# Fitting a nanobody to the surface of SycN

The surface this nanobody covered on SycN, a type III secretion chaperone from Gammaproteobacteria, combined aromatic and aliphatic side chains, accessible loop backbone and a helix bearing acidic residues.

Target sequence: MGIELVLDELAYLWGIPLSLEKGAIQIIGKDGSEWFLECPDDSGLLTIHTSLGLRPETVKEYQYWLSLNTNRSKLSFSWVGLQKGIVCLGVSLPSEFLDATLLSNLFDNLYELRENLIQH

Starting nanobody: DVQLVESGGGLVQPGGSLRLSCAASGDTLFARATGWYRQAPGKQRELVATIMKSGGTLYADSVKGRFTISRDNAKNTVYLQMNSLRPEDTAVYYCNAALSPLVLGPNDYWGQGTLVTVSS

The two are predicted to dock like this:
Amino acid sequence: MGIELVLDELAYLWGIPLSLEKGAIQIIGKDGSEWFLECPDDSGLLTIHTSLGLRPETVKEYQYWLSLNTNRSKLSFSWVGLQKGIVCLGVSLPSEFLDATLLSNLFDNLYELRENLIQH
Amino acid sequence: DVQLVESGGGLVQPGGSLRLSCAASGDTLFARATGWYRQAPGKQRELVATIMKSGGTLYADSVKGRFTISRDNAKNTVYLQMNSLRPEDTAVYYCNAALSPLVLGPNDYWGQGTLVTVSS
Repeated sequence: MGIELVLDELAYLWGIPLSLEKGAIQIIGKDGSEWFLECPDDSGLLTIHTSLGLRPETVKEYQYWLSLNTNRSKLSFSWVGLQKGIVCLGVSLPSEFLDATLLSNLFDNLYELRENLIQH
Repeated sequence: DVQLVESGGGLVQPGGSLRLSCAASGDTLFARATGWYRQAPGKQRELVATIMKSGGTLYADSVKGRFTISRDNAKNTVYLQMNSLRPEDTAVYYCNAALSPLVLGPNDYWGQGTLVTVSS
């Protein structure tokens, strides 16, 4: 089952178009949050990520964000990183394990985690 | 086969309080978010408050600190406690059970609405 069929199901459920453009989709949530879904070349990995809008400036801030990547009680399967200096939160999974329900679960979990991390 | 029934609307003076209820008949395990939207005459429907499946809450800036959303799973009911009401809160309030954590969709369930009027 291809990722395009899974995305078609999700698009129907959510009522928005979801088609990959150069292997990615941008979604603007009802609260204005920015989300990306990436599945480059359809070869096996899907990534969901969102910007936290935070720009670390000190060594201690960089260390905090890096150390979260080994804190499984806090991030579980998620990761944090930097894109153009801004903290992002994401999860990556093999696309062959996905369906619309699992994708919705991933967004639920990431959305809650994003809110917790922004607030500390 | 889910029905959402709102109750608790009415006429109230500025500064007063109301508690809206949204009782669901049927299985709402599908819902990723349950919440309240409102529509004033001549205006677009807007988000008021949501409670996510995980228990996290989100409020519009205009109601933060005055409104509280809560959920009673035993009664399959979501509540909106509205305090310090203002004339600009006058609207029809709708309950929504959504299949997406991020966006409203065509497969969401909506109640019929309950009118709240805040007036001297």

All structures and binding effects described here were computed rather than measured. In the starting model, the nanobody's CDR3 loop lay against target W14, W35 and F107, while CDR1 and CDR2 met the acidic helix. Each mutant was built from, and compared with, the best design so far. Numbering is sequential along each chain, and SycN residues are marked "target".

## CDR3 and the aromatic patch

L102I altered a leucine that contacted target W14, I27, W35 and F107 and shared a backbone hydrogen bond with target K30. The substitution was predicted to be tolerated, without benefit, and was not kept. Isoleucine preserved those contacts and reached target Y111, suggesting that either shape could fit.

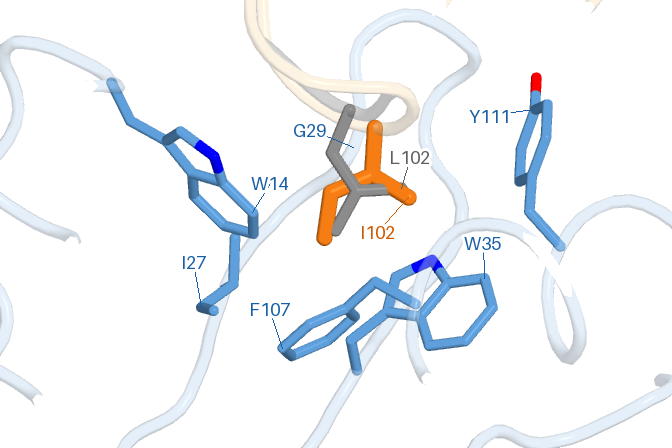
L102I, with the old side chain gray, the new one orange, and target residues including W14, W35, F107 and Y111 blue. These views use one predicted model apiece and draw its polar contacts as dashes; the description keeps to bonds found in a majority of the models.

S54G, L58I and L102R changed the same leucine, a serine hydrogen-bonded to target E112 and a leucine touching target D31. A large predicted loss followed, with no reliable binding pose. Placing a charge among hydrophobic residues was a plausible cause, though it was not tested alone.

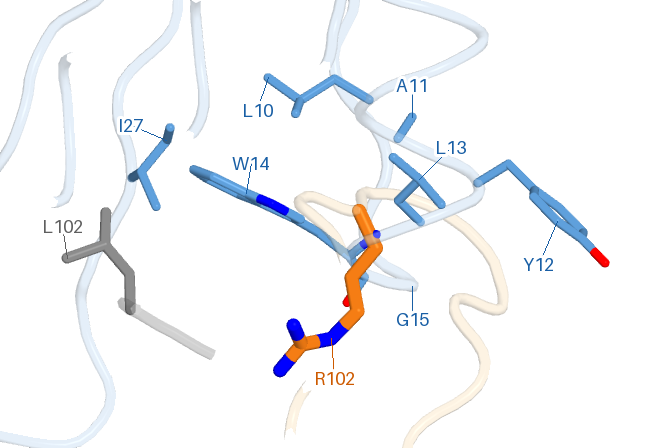
L102R laid onto the earlier design's pose, near target L13, W14 and I27.

A33W and P106T replaced an alanine that grazed target K30 and a proline resting on target G15. The pair was expected to reduce affinity. W33 met target K30 and Y111 and hydrogen-bonded to target D108, while T106 bonded to the backbone of target G15. These added contacts did not explain the loss.

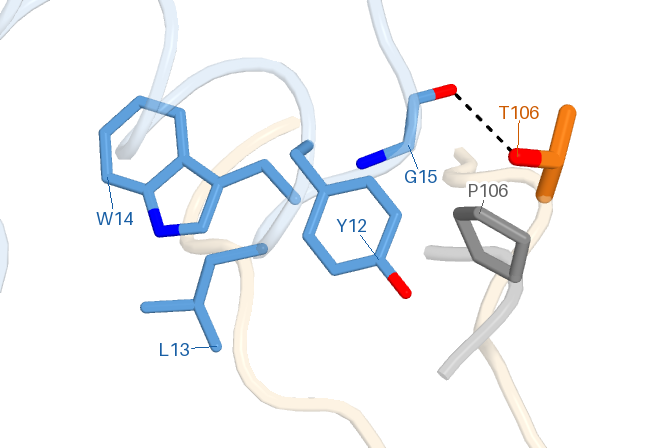
P106T beside target Y12, L13, W14 and G15.

R32G, G105I and P106E came next. R32 had touched target S104, hydrogen-bonded to target N105 and formed a salt bridge with target D108, while G105 and P106 lay by target G15. The mutant was predicted to be severely damaging and could not be placed with confidence. Losing the arginine's charge pairing, or crowding CDR3, may have been responsible.

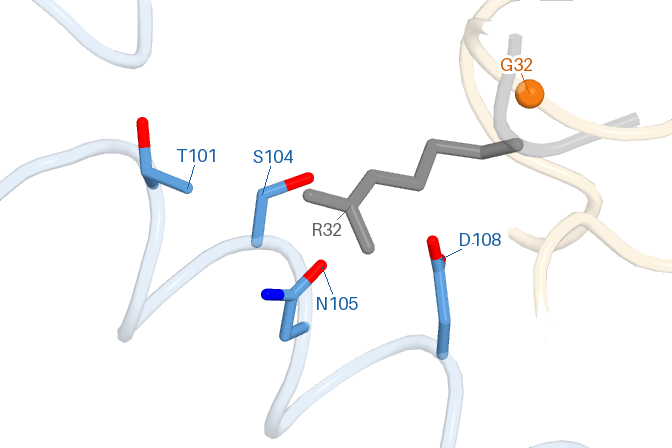
R32G beside target S104, N105 and D108.

## CDR2 and CDR3 around target Y111 and W14

S54T, L58F and L102I, again made on the starting design, changed the residues facing target E112, target D31 and the aromatic patch, respectively. The combination was expected to enhance affinity and became the best design so far. T54 retained the hydrogen bond, F58 lay against target Y111, E112 and E115, and I102 reached target Y111. Since L102I alone had been neutral, the CDR2 changes probably contributed, perhaps by covering more of the helix.

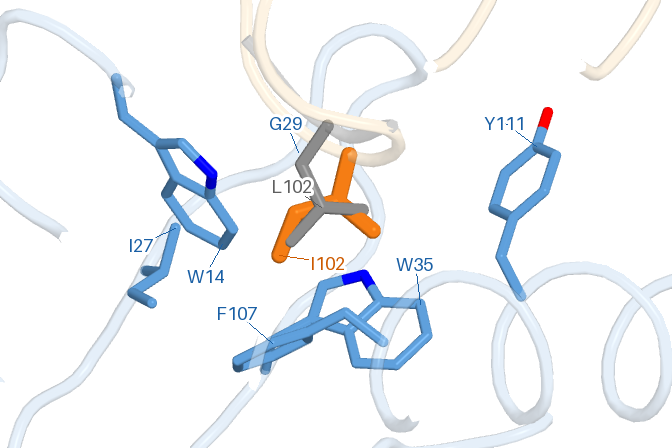
L102I among target W14, I27, W35, F107 and Y111.

S100T added a methyl group to a serine lying against target W14. This was predicted to be advantageous and was carried forward. T100 kept the same partner, but its surroundings shifted: framework Y37 bonded to target K30, P101 traded target F107 for target Y111, and I102 left target W14. Threonine's branched side chain may have restricted the loop to a favorable shape.

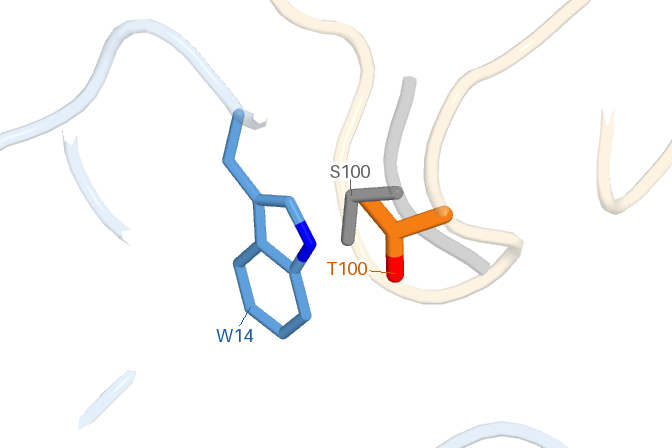
S100T against target W14.

I102A shortened the side chain that contacted target W35, F107 and Y111. Predicted affinity fell sharply, and no dependable pose emerged. Alanine was probably too small to fill the space between these rings.

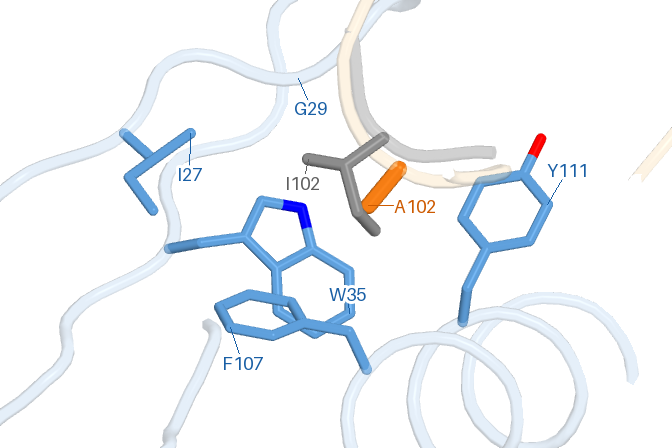
I102A among target W35, F107 and Y111.

T100S and G105S changed a threonine resting on target W14 and a glycine that only brushed it. The pair was predicted to be tolerated, with little net change, and was not adopted. S105 contacted target W14 and bonded to its backbone, which may have offset giving up the threonine.

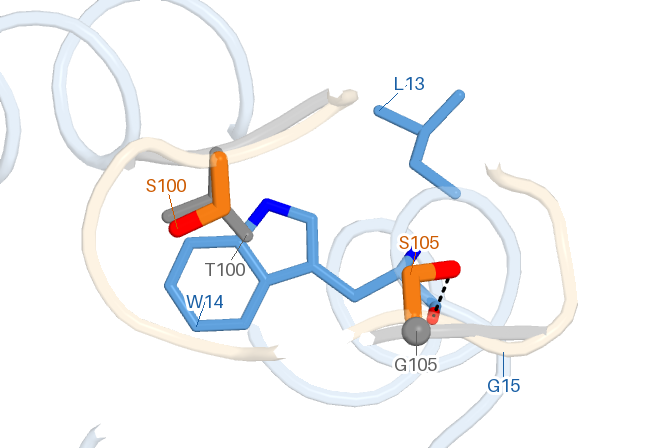
T100S and G105S near target L13, W14 and G15.

F58V and L99P replaced the ring spanning target Y111, E112, E115 and N116 and a leucine in marginal contact with target L13 and W14. The result was a predicted gain, and both were kept. V58 still touched target Y111 and E115, and P99 settled against target L13 and W14, although T54 lost its bond to target E112. Proline restricts backbone rotation and may have steadied CDR3, but neither substitution was isolated.

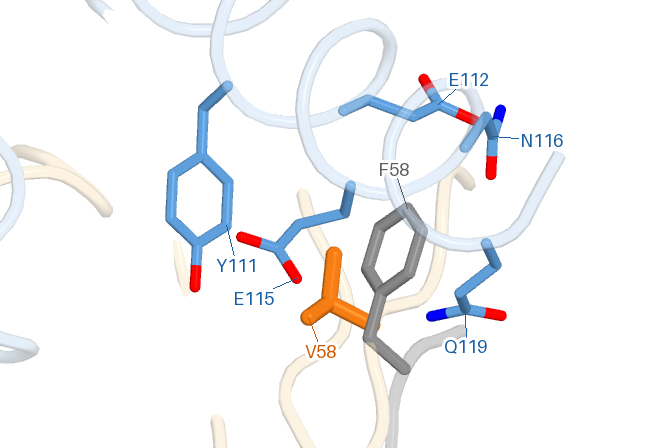
F58V beside target Y111, E112, E115 and N116.

## The loops beside target K30 and D108

P101A and G105S altered a proline that contacted target D108 and Y111, with a backbone bond to target K30, and a glycine that now lacked a steady partner. Together they were expected to reduce affinity greatly. New hydrogen bonds linked the A101 backbone to target D108 and S105 to the backbone of target W14, but packing against target D108 was lost at both positions 32 and 101. The extra bonds apparently could not compensate.

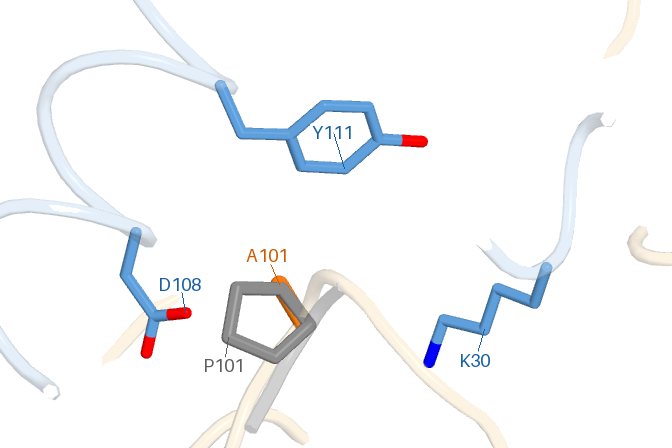
P101A near target K30, D108 and Y111.

P101A was then made alone, removing the same ring from target D108 and Y111. It was predicted to be damaging, though less so than the pair. Alanine kept the contacts with target K30 and Y111, but neither it nor R32 packed against target D108, and I102 and V103 lost target W14 and I16, respectively. Proline therefore seemed to position its neighbors as well as supply surface.

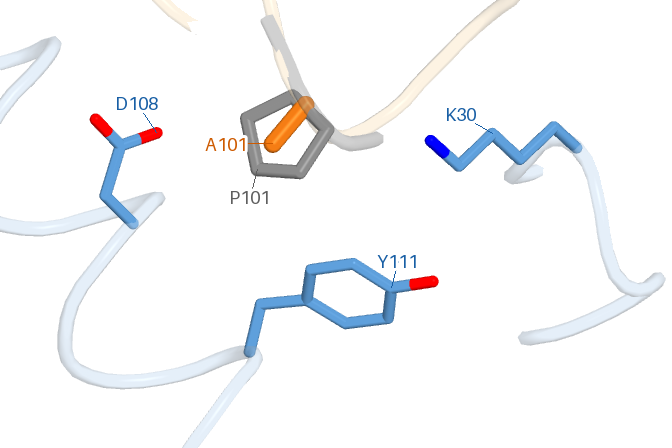
P101A with target K30, D108 and Y111.

T100S and L104P changed residues lying against target W14 and K30, respectively. The predicted loss was large. S100 still met target W14 and P104 touched target G29 and K30, but R32 lost its packing on the helix and its bond to target N105. A reshaped CDR3 may have disturbed CDR1.

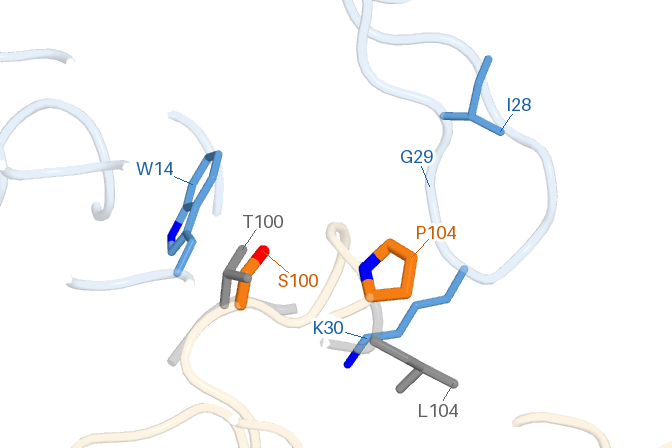
L104P and T100S near target W14, G29 and K30.

T34V, M52L and P101A altered a threonine with no steady contact, a methionine on target Y111 and E112, and the proline beside target D108. This mutant was expected to reduce affinity. L52 exchanged target Y111 for target D108, and R32 again lost its bond to target N105. P101A could have accounted for the result, leaving the other effects uncertain.

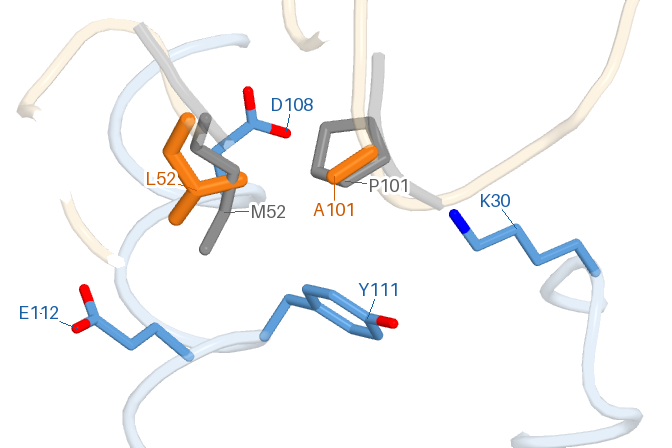
P101A and M52L near target K30, D108, Y111 and E112.

T100Q, P101A and I102L changed consecutive residues that together covered target W14, W35, F107, D108 and Y111. They were predicted to be strongly damaging. Q100 stayed on target W14, but L102 lost it and R32 shed helix contacts. Replacing a proline and two beta-branched residues may have left the loop too flexible.

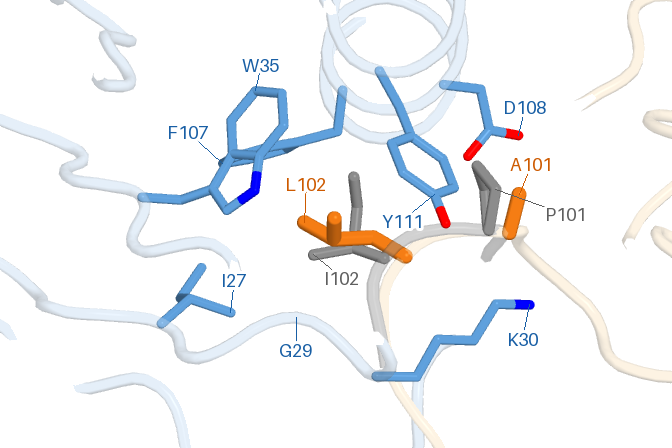
I102L and P101A among target W35, F107, D108 and Y111.

## The helix face and the region around target G15

V58N, P101A and I102L combined a change to the valine on target Y111 and E115 with changes to the CDR3 residues on target D108 and the aromatic patch. Affinity was expected to drop. N58 hydrogen-bonded to target Y111, while A101 lost target D108 and L102 lost target W14. The polar contact apparently did not make up for poorer packing.

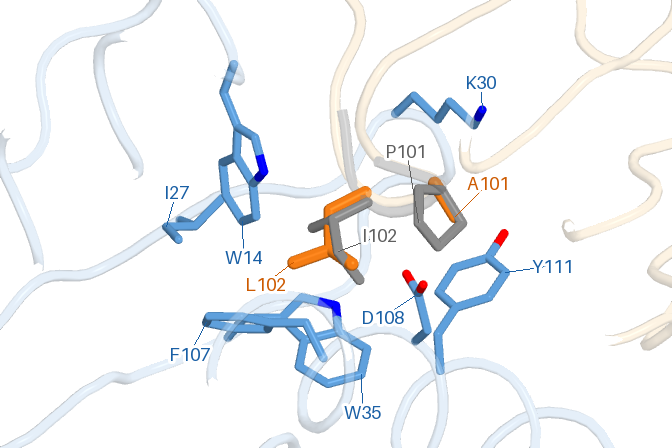
I102L and P101A near target W14, W35, F107 and D108.

V58T and P106V replaced the same valine and the proline on target G15, giving a predicted loss. T58 bonded to target Y111 and V106 made a backbone bond with target G15, but P101 lost target D108 and N107 no longer rested on target W14. Burying a hydroxyl costs it contact with water, and this or a looser loop might have outweighed the new bonds.

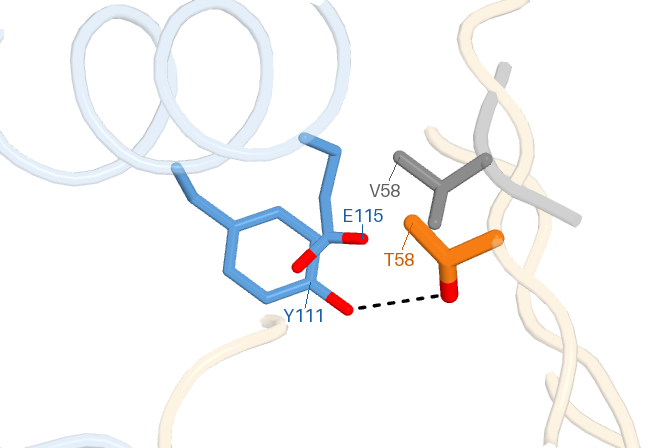
V58T beside target Y111 and E115.

R32S, P99D and V103S changed the salt-bridge partner of target D108, the proline on target L13 and W14, and a valine on target I16. A steep loss was predicted, and the model found no convincing arrangement for the complex. The small polar replacements probably sacrificed both charge pairing and hydrophobic contact.

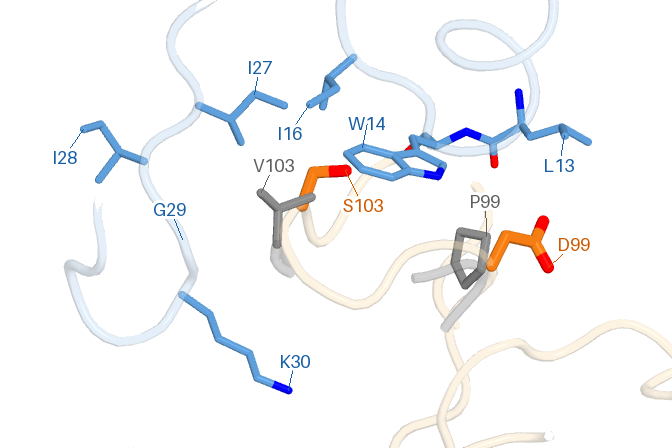
V103S and P99D laid onto the earlier design's pose, near target L13, W14 and I16.

A33S and I102L altered an alanine without a steady partner and the isoleucine among target W14, W35, F107 and Y111. The pair was expected to reduce affinity substantially. S33 scarcely reached target D108, L102 lost target W14, and R32 lost helix packing and its bond to target N105. The serine may have disturbed neighboring R32, or isoleucine may have mattered more in this loop than in the starting one.

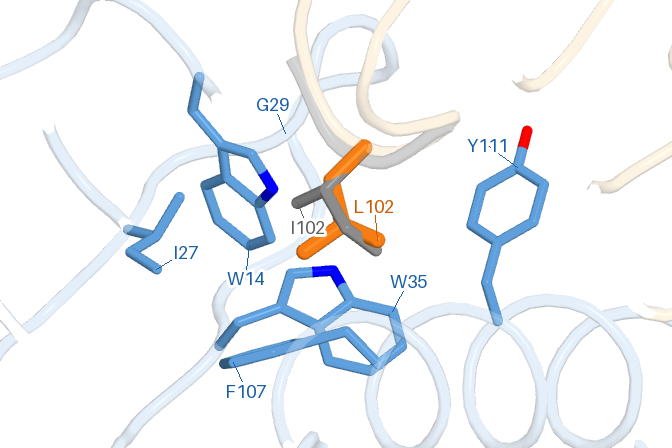
I102L among target W14, W35, F107 and Y111.

T100S alone removed a methyl group from the threonine on target W14. It was predicted to be highly damaging. Serine still touched that tryptophan, but Y37 lost its bond to target K30 and P101 shifted from target Y111 back to target F107. This reversed changes seen with S100T, supporting the inference that threonine organized the surrounding interface.

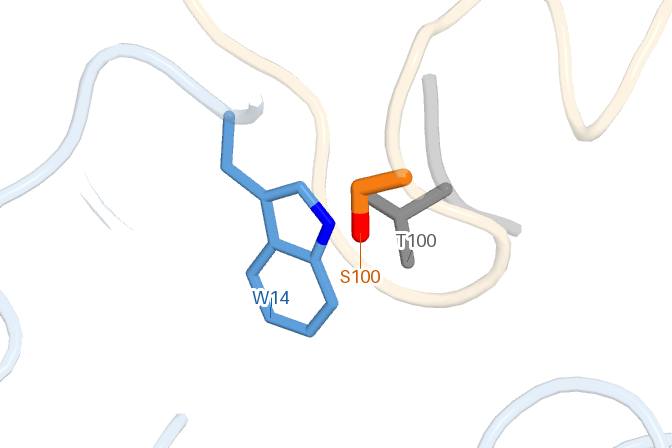
T100S against target W14.

## The interface as a whole

The best design overall carried S54T, L58V, L99P, S100T and L102I. Its interface was modelled with confidence, and its predicted gain over the start was large.

Final nanobody: DVQLVESGGGLVQPGGSLRLSCAASGDTLFARATGWYRQAPGKQRELVATIMKTGGTVYADSVKGRFTISRDNAKNTVYLQMNSLRPEDTAVYYCNAAPTPIVLGPNDYWGQGTLVTVSS

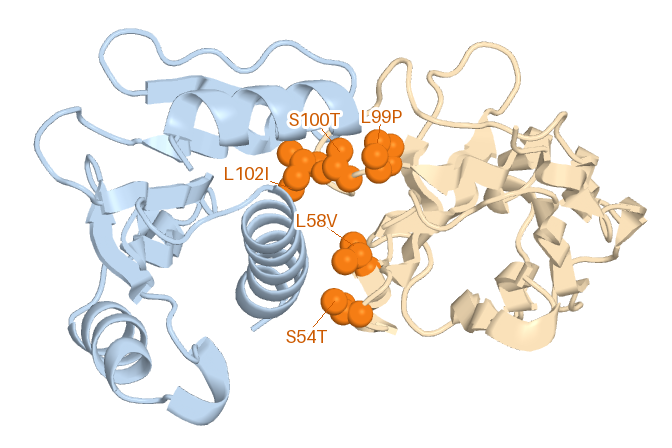
The final complex, with SycN pale blue, the nanobody pale orange and the side chains that differ from the start as orange spheres.

The predictions favored a conformationally restricted, largely hydrophobic CDR3 on SycN's aromatic patch. Single substitutions gave the clearest support to threonine at 100 against target W14, proline at 101 against target D108 and Y111, and a bulky aliphatic residue at 102 among target W35, F107 and Y111, with its backbone bonded to target K30.

Evidence for the surrounding positions came from combined substitutions and was less direct. It favored arginine at 32 for target N105 and D108, a nonpolar residue at 58 beside target Y111, prolines at 99 and 106 along target L13 to G15, and valine at 103 on target I16.

The models argued against shrinking position 102 or swapping P101 or T100 for alanine or serine, respectively. Mutants that brought charge into CDR3's contacts or loosened R32's hold on the helix also fared poorly. Extra hydrogen bonds often accompanied predicted losses, so on this surface they appeared to be a poor trade for close packing and a well-held loop.